# Design review: a nanobody against kininogen-1

The target was a cystatin kininogen-type domain of human kininogen-1.

Target sequence: CNDKDLFKAVDAALKKYNSQNQSNNQFVLYRITEATKTVGSDTFYSFKYEIKEGDCPVQSGKTWQDCEYKDAAKAATGECTATVGKRSSTKFSVATQTCQITPAE

Starting nanobody, numbered sequentially along the chain: QVQLQESGGGLVQPGGSLRLSCAASGFTGSFGVMSWVRQAPGEGREWVSAIRDFSDKTYYADSVKGRFTIARDNVKNTLYLLMDSLKSDDTAVYYCARSATLRPYDLDFDIWGQGTQVTVSS

Structure prediction before any mutation:
Amino acid sequence: CNDKDLFKAVDAALKKYNSQNQSNNQFVLYRITEATKTVGSDTFYSFKYEIKEGDCPVQSGKTWQDCEYKDAAKAATGECTATVGKRSSTKFSVATQTCQITPAE
Amino acid sequence: QVQLQESGGGLVQPGGSLRLSCAASGFTGSFGVMSWVRQAPGEGREWVSAIRDFSDKTYYADSVKGRFTIARDNVKNTLYLLMDSLKSDDTAVYYCARSATLRPYDLDFDIWGQGTQVTVSS
């Protein structure tokens, strides 16, 4: 997969998740575990990724890239699957996203 | 296939400076953390510093904060460690390493370089 576009697709998915999940803190990308690219009339990226709760409040004005991870013992974690469509070199649209969250212990 | 090659080690007096380089070849599409890890004779490996993909965030072990600076040149695909105010305790083989996770300190490295020796002695 194209490294640059996969980054943008994952960023779009996680930003959308953080805007909608109603949690106190943003989740931060931990790992991308699977990724595929489908090219047709439009280009789509399908991927699985892992996230962990970060130290930035959702309404802090920061994006997930600027957040640190919470202490592992206190951080919720998640496993997500997403499909993101490339609209342009700078615009990516999240088609689907499902996350399974495990609360902090 | 990604390969990492360190250089820049050597013998230096206490208080001196060195710059280590880690050239990466075949390094495309990887997301994670690039780190410097050192191993003194007869001891375990000690994480030293890291820089995270997606951001300019850098991380340092307490033992080197204020003395070492990690940097990355994305055009040359090269990782650097600038070491100032070197002490005898810094004597070690220094490795660069890559982890596929973006959390620093996890020490879950899947690719290692061959190492470069740094010796600090009067």
């Amino acid at each position: 997969c194209n490294d640059k576009d996969l980054f943008k697709a994952v960023d779009a998915a996680l930003k959308k998740y953080n805007s909608q999940n109603q949690s106190n803190n943003q989740f931060v990308l931990y790992r991308i575990t699977e990724a595929t690219k489908t090219v047709g009339s439009d280009t789509f990226y399908s991927f699985k990724y892992e996230i962990k709760e970060g130290d930035c409040p959702v309404q802090s004005g920061k994006t997930w890239q600027d957040c640190e991870y919470k202490d592992a013992a206190k951080a919720a974690t998640g496993e997500c699957t997403a499909t993101v469509g490339k609209r342009s070199s700078t615009k990516f649209s999240v088609a689907t996203q499902t996350c399974q969250i495990t609360p902090a212990e | 296939q990604v390969q990492l090659q360190e250089s820049g080690g050597g013998l230096v007096q206490p208080g001196g400076s060195l710059r280590l380089s880690c050239a990466a070849s075949g390094f495309t599409g990887s997301f994670g953390v690039m780190s410097w890890v050192r191993q003194a004779p007869g001891e375990g490996r000690e994480w030293v510093s890291a820089i995270r993909d997606f951001s300019d965030k850098t991380y340092y072990a307490d033992s080197v904060k204020g003395r070492f600076t990690i940097a990355r040149d994305n055009v040359k695909n090269t990782l650097y460690l600038l070491m100032d105010s070197l002490k005898s305790d810094d004597t070690a083989v220094y490795y660069c390493a890559r982890s596929a996770t973006l959390r620093p300190y996890d020490l879950d490295f899947d690719i290692w370089g061959q190492g470069t020796q740094v010796t600090v002695s009067s």

All structures and binding outcomes here were predicted by computation, not measured.

## 1. T28I + R103D

T28I + R103D gave a slight predicted gain and became the parent. In the binder's CDR3, Arg103 had lain against target Tyr30, Tyr69 and Ala72 and hydrogen-bonded to the Lys70 backbone, but sat near the positive charge of target Lys52. Asp103 kept only the tyrosine contacts, so relief of repulsion may have outweighed what was lost. In CDR1, Ile28 grazed target Asp3 as threonine had. Neither substitution was tested alone.

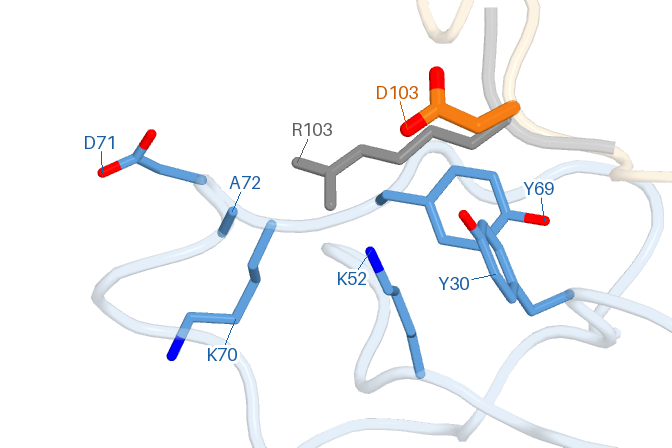
R103D, with the old side chain in gray, the new in orange, and target residues including Tyr30, Lys52 and Tyr69 in blue. The close-ups each come from a single predicted structure, whose polar contacts are dashed; some don't hold up in repeat predictions, and the text doesn't count them.

## 2. S30I + T101N

Predicted binding held level with S30I + T101N, and the parent stayed. Binder Ile30 reached target Asp3, where serine had made no lasting contact. In CDR3, Asn101 kept threonine's packing against target Tyr30 and added hydrogen bonds to Tyr30 and Arg31, while binder Asp106 stopped packing against that tyrosine. The added contacts brought no net benefit.

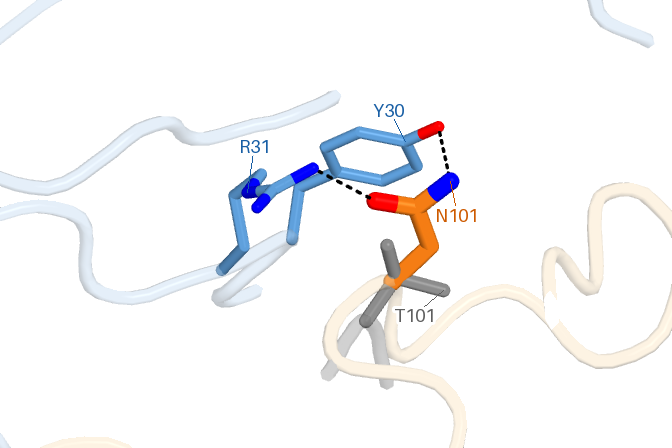
T101N beside target Tyr30 and Arg31.

## 3. F27M + G29K + D103V

A predicted loss followed F27M + G29K + D103V, which was discarded. Binder position 27 had no persistent contact either way, and Lys29 lost glycine's backbone hydrogen bond to target Asp3. Val103 still met target Tyr30 and Tyr69, but without a negative charge. In CDR2, Arg52 lost its hydrogen bonds to the target backbone. Several of these changes could have contributed.

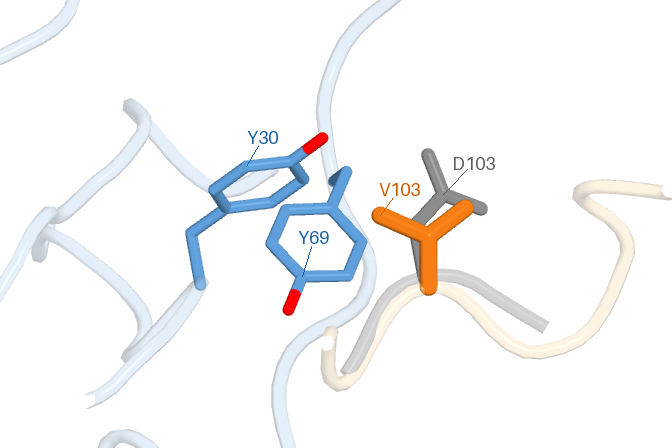
D103V with target Tyr30 and Tyr69.

## 4. G29S + A100S

G29S + A100S left the prediction about the same and was not kept. Binder Ser29 gave up the backbone hydrogen bond to target Asp3, while its neighbors Ile28 and Phe31 picked up contacts with target Asn2, perhaps in compensation. In CDR3, Ser100 only brushed target Tyr30 and Arg31, like the alanine before it.

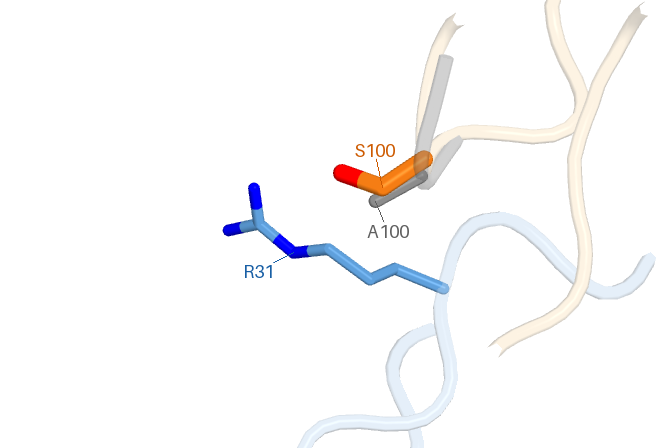
A100S near target Arg31.

## 5. F31Y + F54Y + K57R

There was no clear predicted change for F31Y + F54Y + K57R, so the parent stood. Binder Tyr31 preserved phenylalanine's packing with target Leu6, Phe7 and Ile32 and added hydrogen bonds to the Asp3 and Phe7 backbones. In CDR2, Tyr54 stayed on target Phe7 but exchanged Leu29 and Trp64 for a hydrogen bond to the Asn2 backbone. Binder Arg57 reproduced lysine's contacts with target Asp66 and Glu68, salt bridge included. The new hydrogen bonds may have only offset lost packing and the cost of taking hydroxyls out of water.

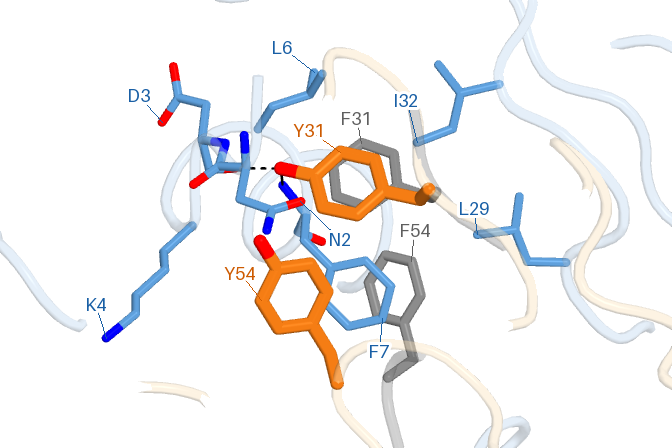
F31Y and F54Y among target residues including Asn2, Asp3, Leu6, Phe7, Leu29 and Ile32.

## 6. T101P

T101P was roughly neutral in the prediction and was set aside. Proline rested against target Tyr30 as threonine had, and the binder made new contacts elsewhere with target Cys1, Asn2 and Tyr69. The threonine hydroxyl therefore seemed dispensable.

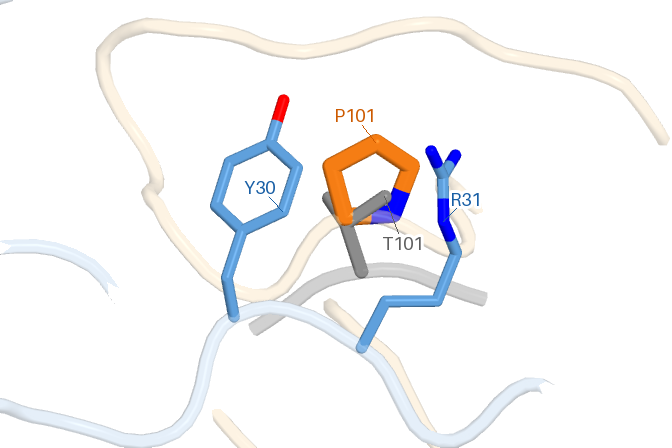
T101P next to target Tyr30 and Arg31.

## 7. G29N + F31N + T101I

G29N + F31N + T101I produced a predicted gain and replaced the parent. Binder Ile101 extended threonine's packing from target Tyr30 to Arg31 as well. Nearby, binder Asp103 formed a salt bridge with target Lys52, and binder Pro104 settled against target Tyr69.

CDR1 meanwhile lost contacts. Asn29 lacked the backbone hydrogen bond to target Asp3, and Asn31 merely skimmed target Phe7, where phenylalanine had covered Leu6, Phe7 and Ile32. A better CDR3 fit was the likeliest source of the gain, although this mutant did not separate the substitutions.

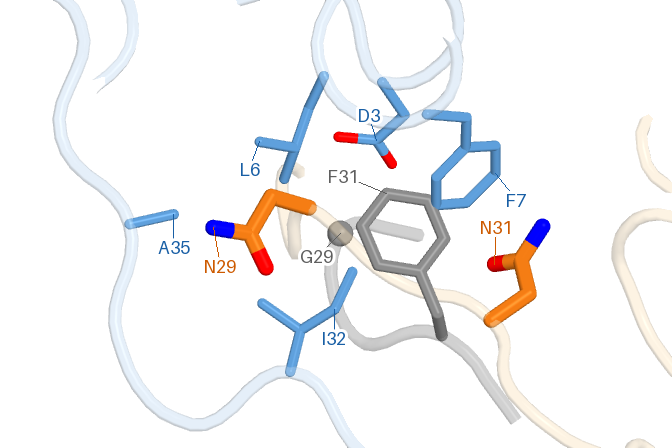
F31N and G29N with target Asp3, Leu6, Phe7, Ile32 and Ala35.

## 8. I101N

I101N brought a predicted loss, so the parent kept isoleucine. Asparagine hydrogen-bonded to target Tyr30 and Arg31 and still lay against the tyrosine, but lacked isoleucine's packing with Arg31. A tyrosine ring and the carbon stem of an arginine both offer nonpolar surface, which probably suited isoleucine better than an amide.

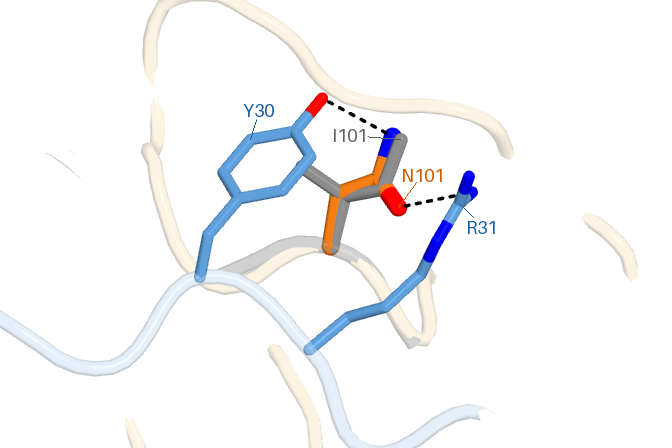
I101N alongside target Tyr30 and Arg31.

## 9. N31F

The reversion N31F yielded a predicted gain and was carried forward. Where asparagine had hardly reached target Phe7, binder Phe31 again packed against Leu6, Phe7 and Ile32, with no contact changes elsewhere. Covering this hydrophobic patch was the likely benefit, which suggested that mutant 7 had gained despite F31N.

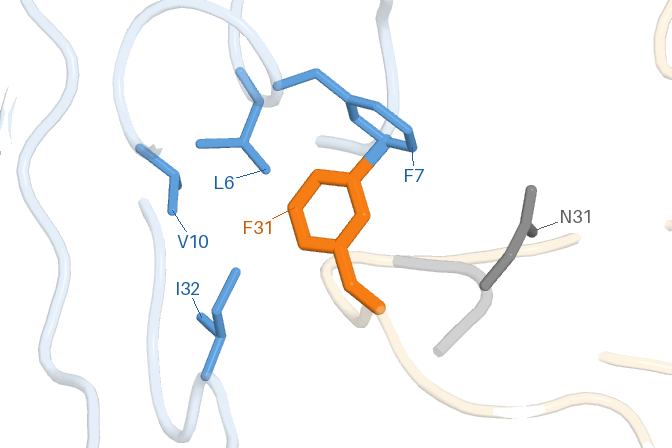
N31F with target Leu6, Phe7, Val10 and Ile32.

## 10. I101N

On the parent with Phe31 restored, I101N caused a large predicted loss and was dropped. Asparagine again traded packing against target Arg31 for hydrogen bonds to Tyr30 and Arg31. Binder Arg52 also left target Tyr69, and new CDR1 contacts with target Asp3 did not make up the difference. Isoleucine was thus preferred to asparagine in both backgrounds.

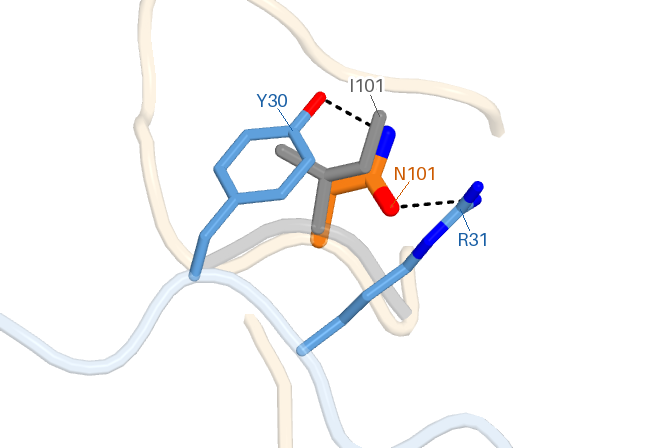
I101N with target Tyr30 and Arg31.

## 11. A100S + I101N

The predicted loss for A100S + I101N was large, and the parent was retained. Binder Ala100 had packed against target Arg31, which serine only grazed. Asn101 this time lay against both Tyr30 and Arg31 of the target, without hydrogen bonds, suggesting that contact alone was insufficient and nonpolar character mattered. Binder Phe31 and Phe54 also lost contact with target Phe7 and Trp64, respectively. Since I101N alone had caused a large loss, serine's share was unclear.

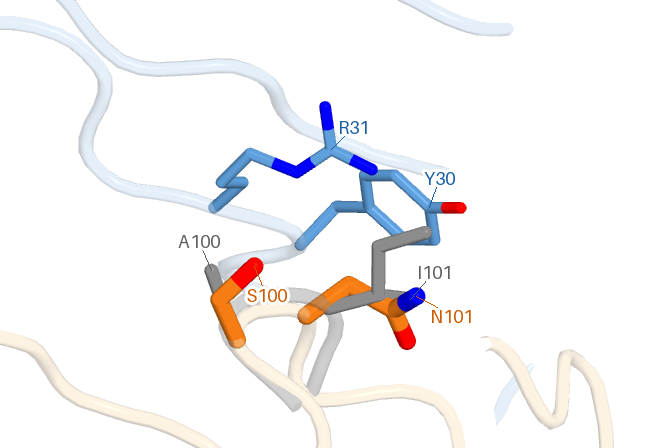
I101N and A100S beside target Tyr30 and Arg31.

## 12. F54I

F54I made little difference to predicted binding and was not adopted. Binder Phe54 had touched target Phe7, Val10, Leu29 and Trp64. The smaller isoleucine kept Phe7 and Trp64 and added Gln65, whose backbone also gained a hydrogen bond from binder Ser55. An aromatic ring did not appear essential here.

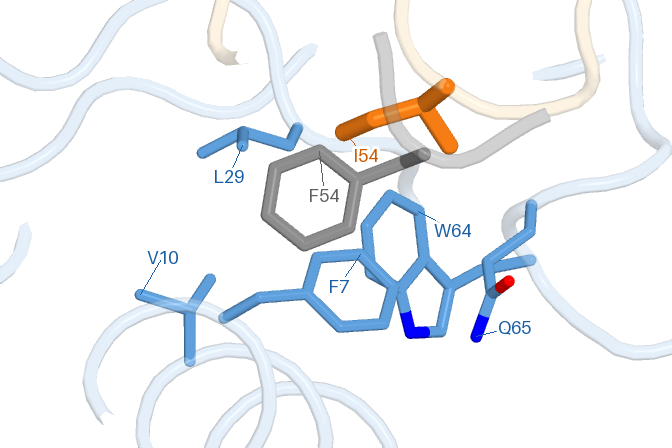
F54I among target Phe7, Val10, Leu29, Trp64 and Gln65.

## 13. R52K

R52K led to a predicted loss, leaving the parent in place. Binder Arg52 had hydrogen-bonded to the backbone of target Gln65 and Cys67 and leaned on Tyr69. Lysine kept the charge but only a glancing contact with Tyr69, and binder Phe54 slipped off target Leu29 and Trp64. Arginine's broad guanidinium group can bridge backbone carbonyls, which lysine's amine apparently could not do here.

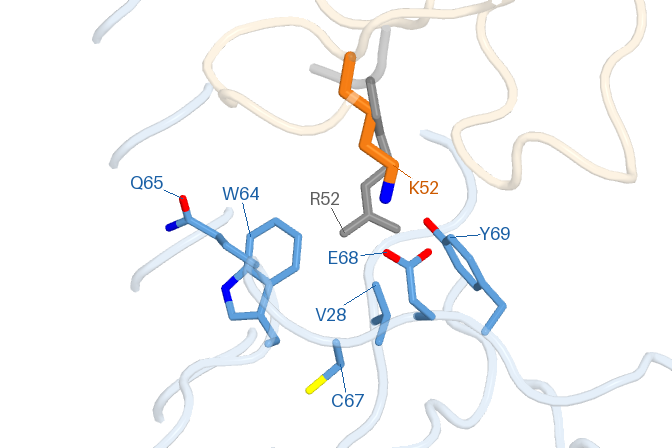
R52K with target residues including Trp64, Gln65, Cys67 and Tyr69.

## 14. R52K + S55N + I101N

R52K + S55N + I101N showed a predicted loss and was not taken forward. The binder's Lys52 again lacked arginine's hydrogen bonds, Asn55 was as marginal to target Gln65 as serine had been, and Asn101 engaged target Tyr30 but not Arg31. Binder Lys57 also let go of target Asp66. The contacts did not explain why the loss was milder than with I101N alone on this parent.

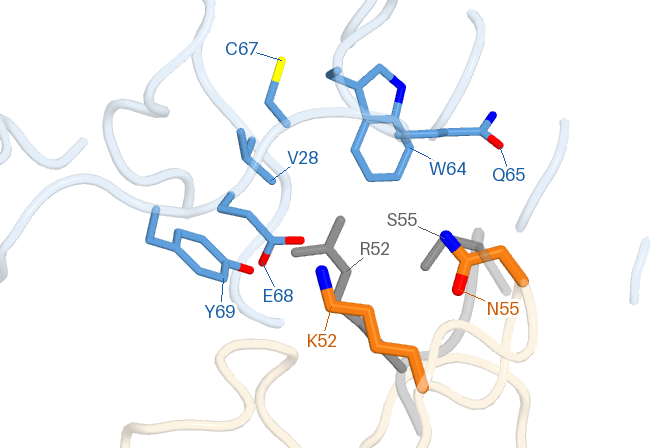
R52K and S55N near target residues including Gln65, Cys67, Glu68 and Tyr69.

## The final design and the target's preferences

Mutant 9 was the best design, carrying T28I + G29N + T101I + R103D relative to the start. Its predicted gain over the starting nanobody was large, and confidence in its modelled interface was moderate.

Final sequence: QVQLQESGGGLVQPGGSLRLSCAASGFINSFGVMSWVRQAPGEGREWVSAIRDFSDKTYYADSVKGRFTIARDNVKNTLYLLMDSLKSDDTAVYYCARSAILDPYDLDFDIWGQGTQVTVSS

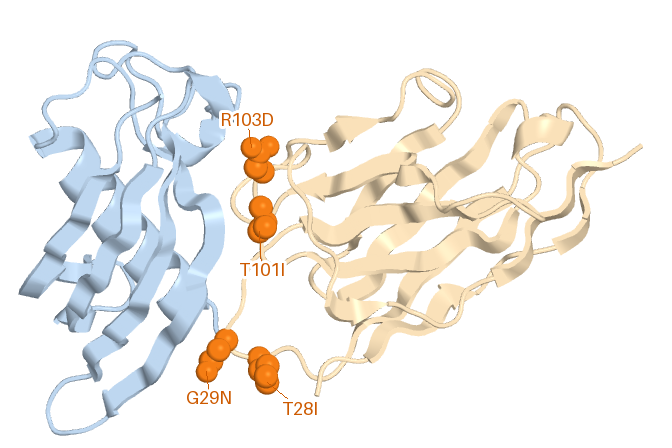
The final complex, with the target in pale blue, the binder in pale orange, and side chains that differ from the start as orange spheres.

The predictions favored nonpolar binder side chains on two target surfaces. Against target Tyr30 and Arg31, they favored isoleucine at position 101; proline, which packed only against Tyr30, did no better than threonine. Around target Phe7, they favored an aromatic ring at 31 and accepted phenylalanine or isoleucine at 54.

Among polar contacts, they favored arginine at binder position 52 for the backbone of target Gln65 and Cys67. They probably also favored aspartate at 103, opposite target Lys52, though that position was never changed alone. Binder Lys57 and Tyr59 held target Glu68, binder Leu102 and Asp106 held target Tyr30, and binder Pro104 met target Tyr69. Of these, only Lys57 was varied, with arginine tolerated in a combined mutant.

The substitutions to avoid were asparagine at 101 or 31 and lysine at 52. Extra hydrogen bonds from Asn101 or Tyr31, and added contacts with the target's N-terminal residues, came with no net predicted gain.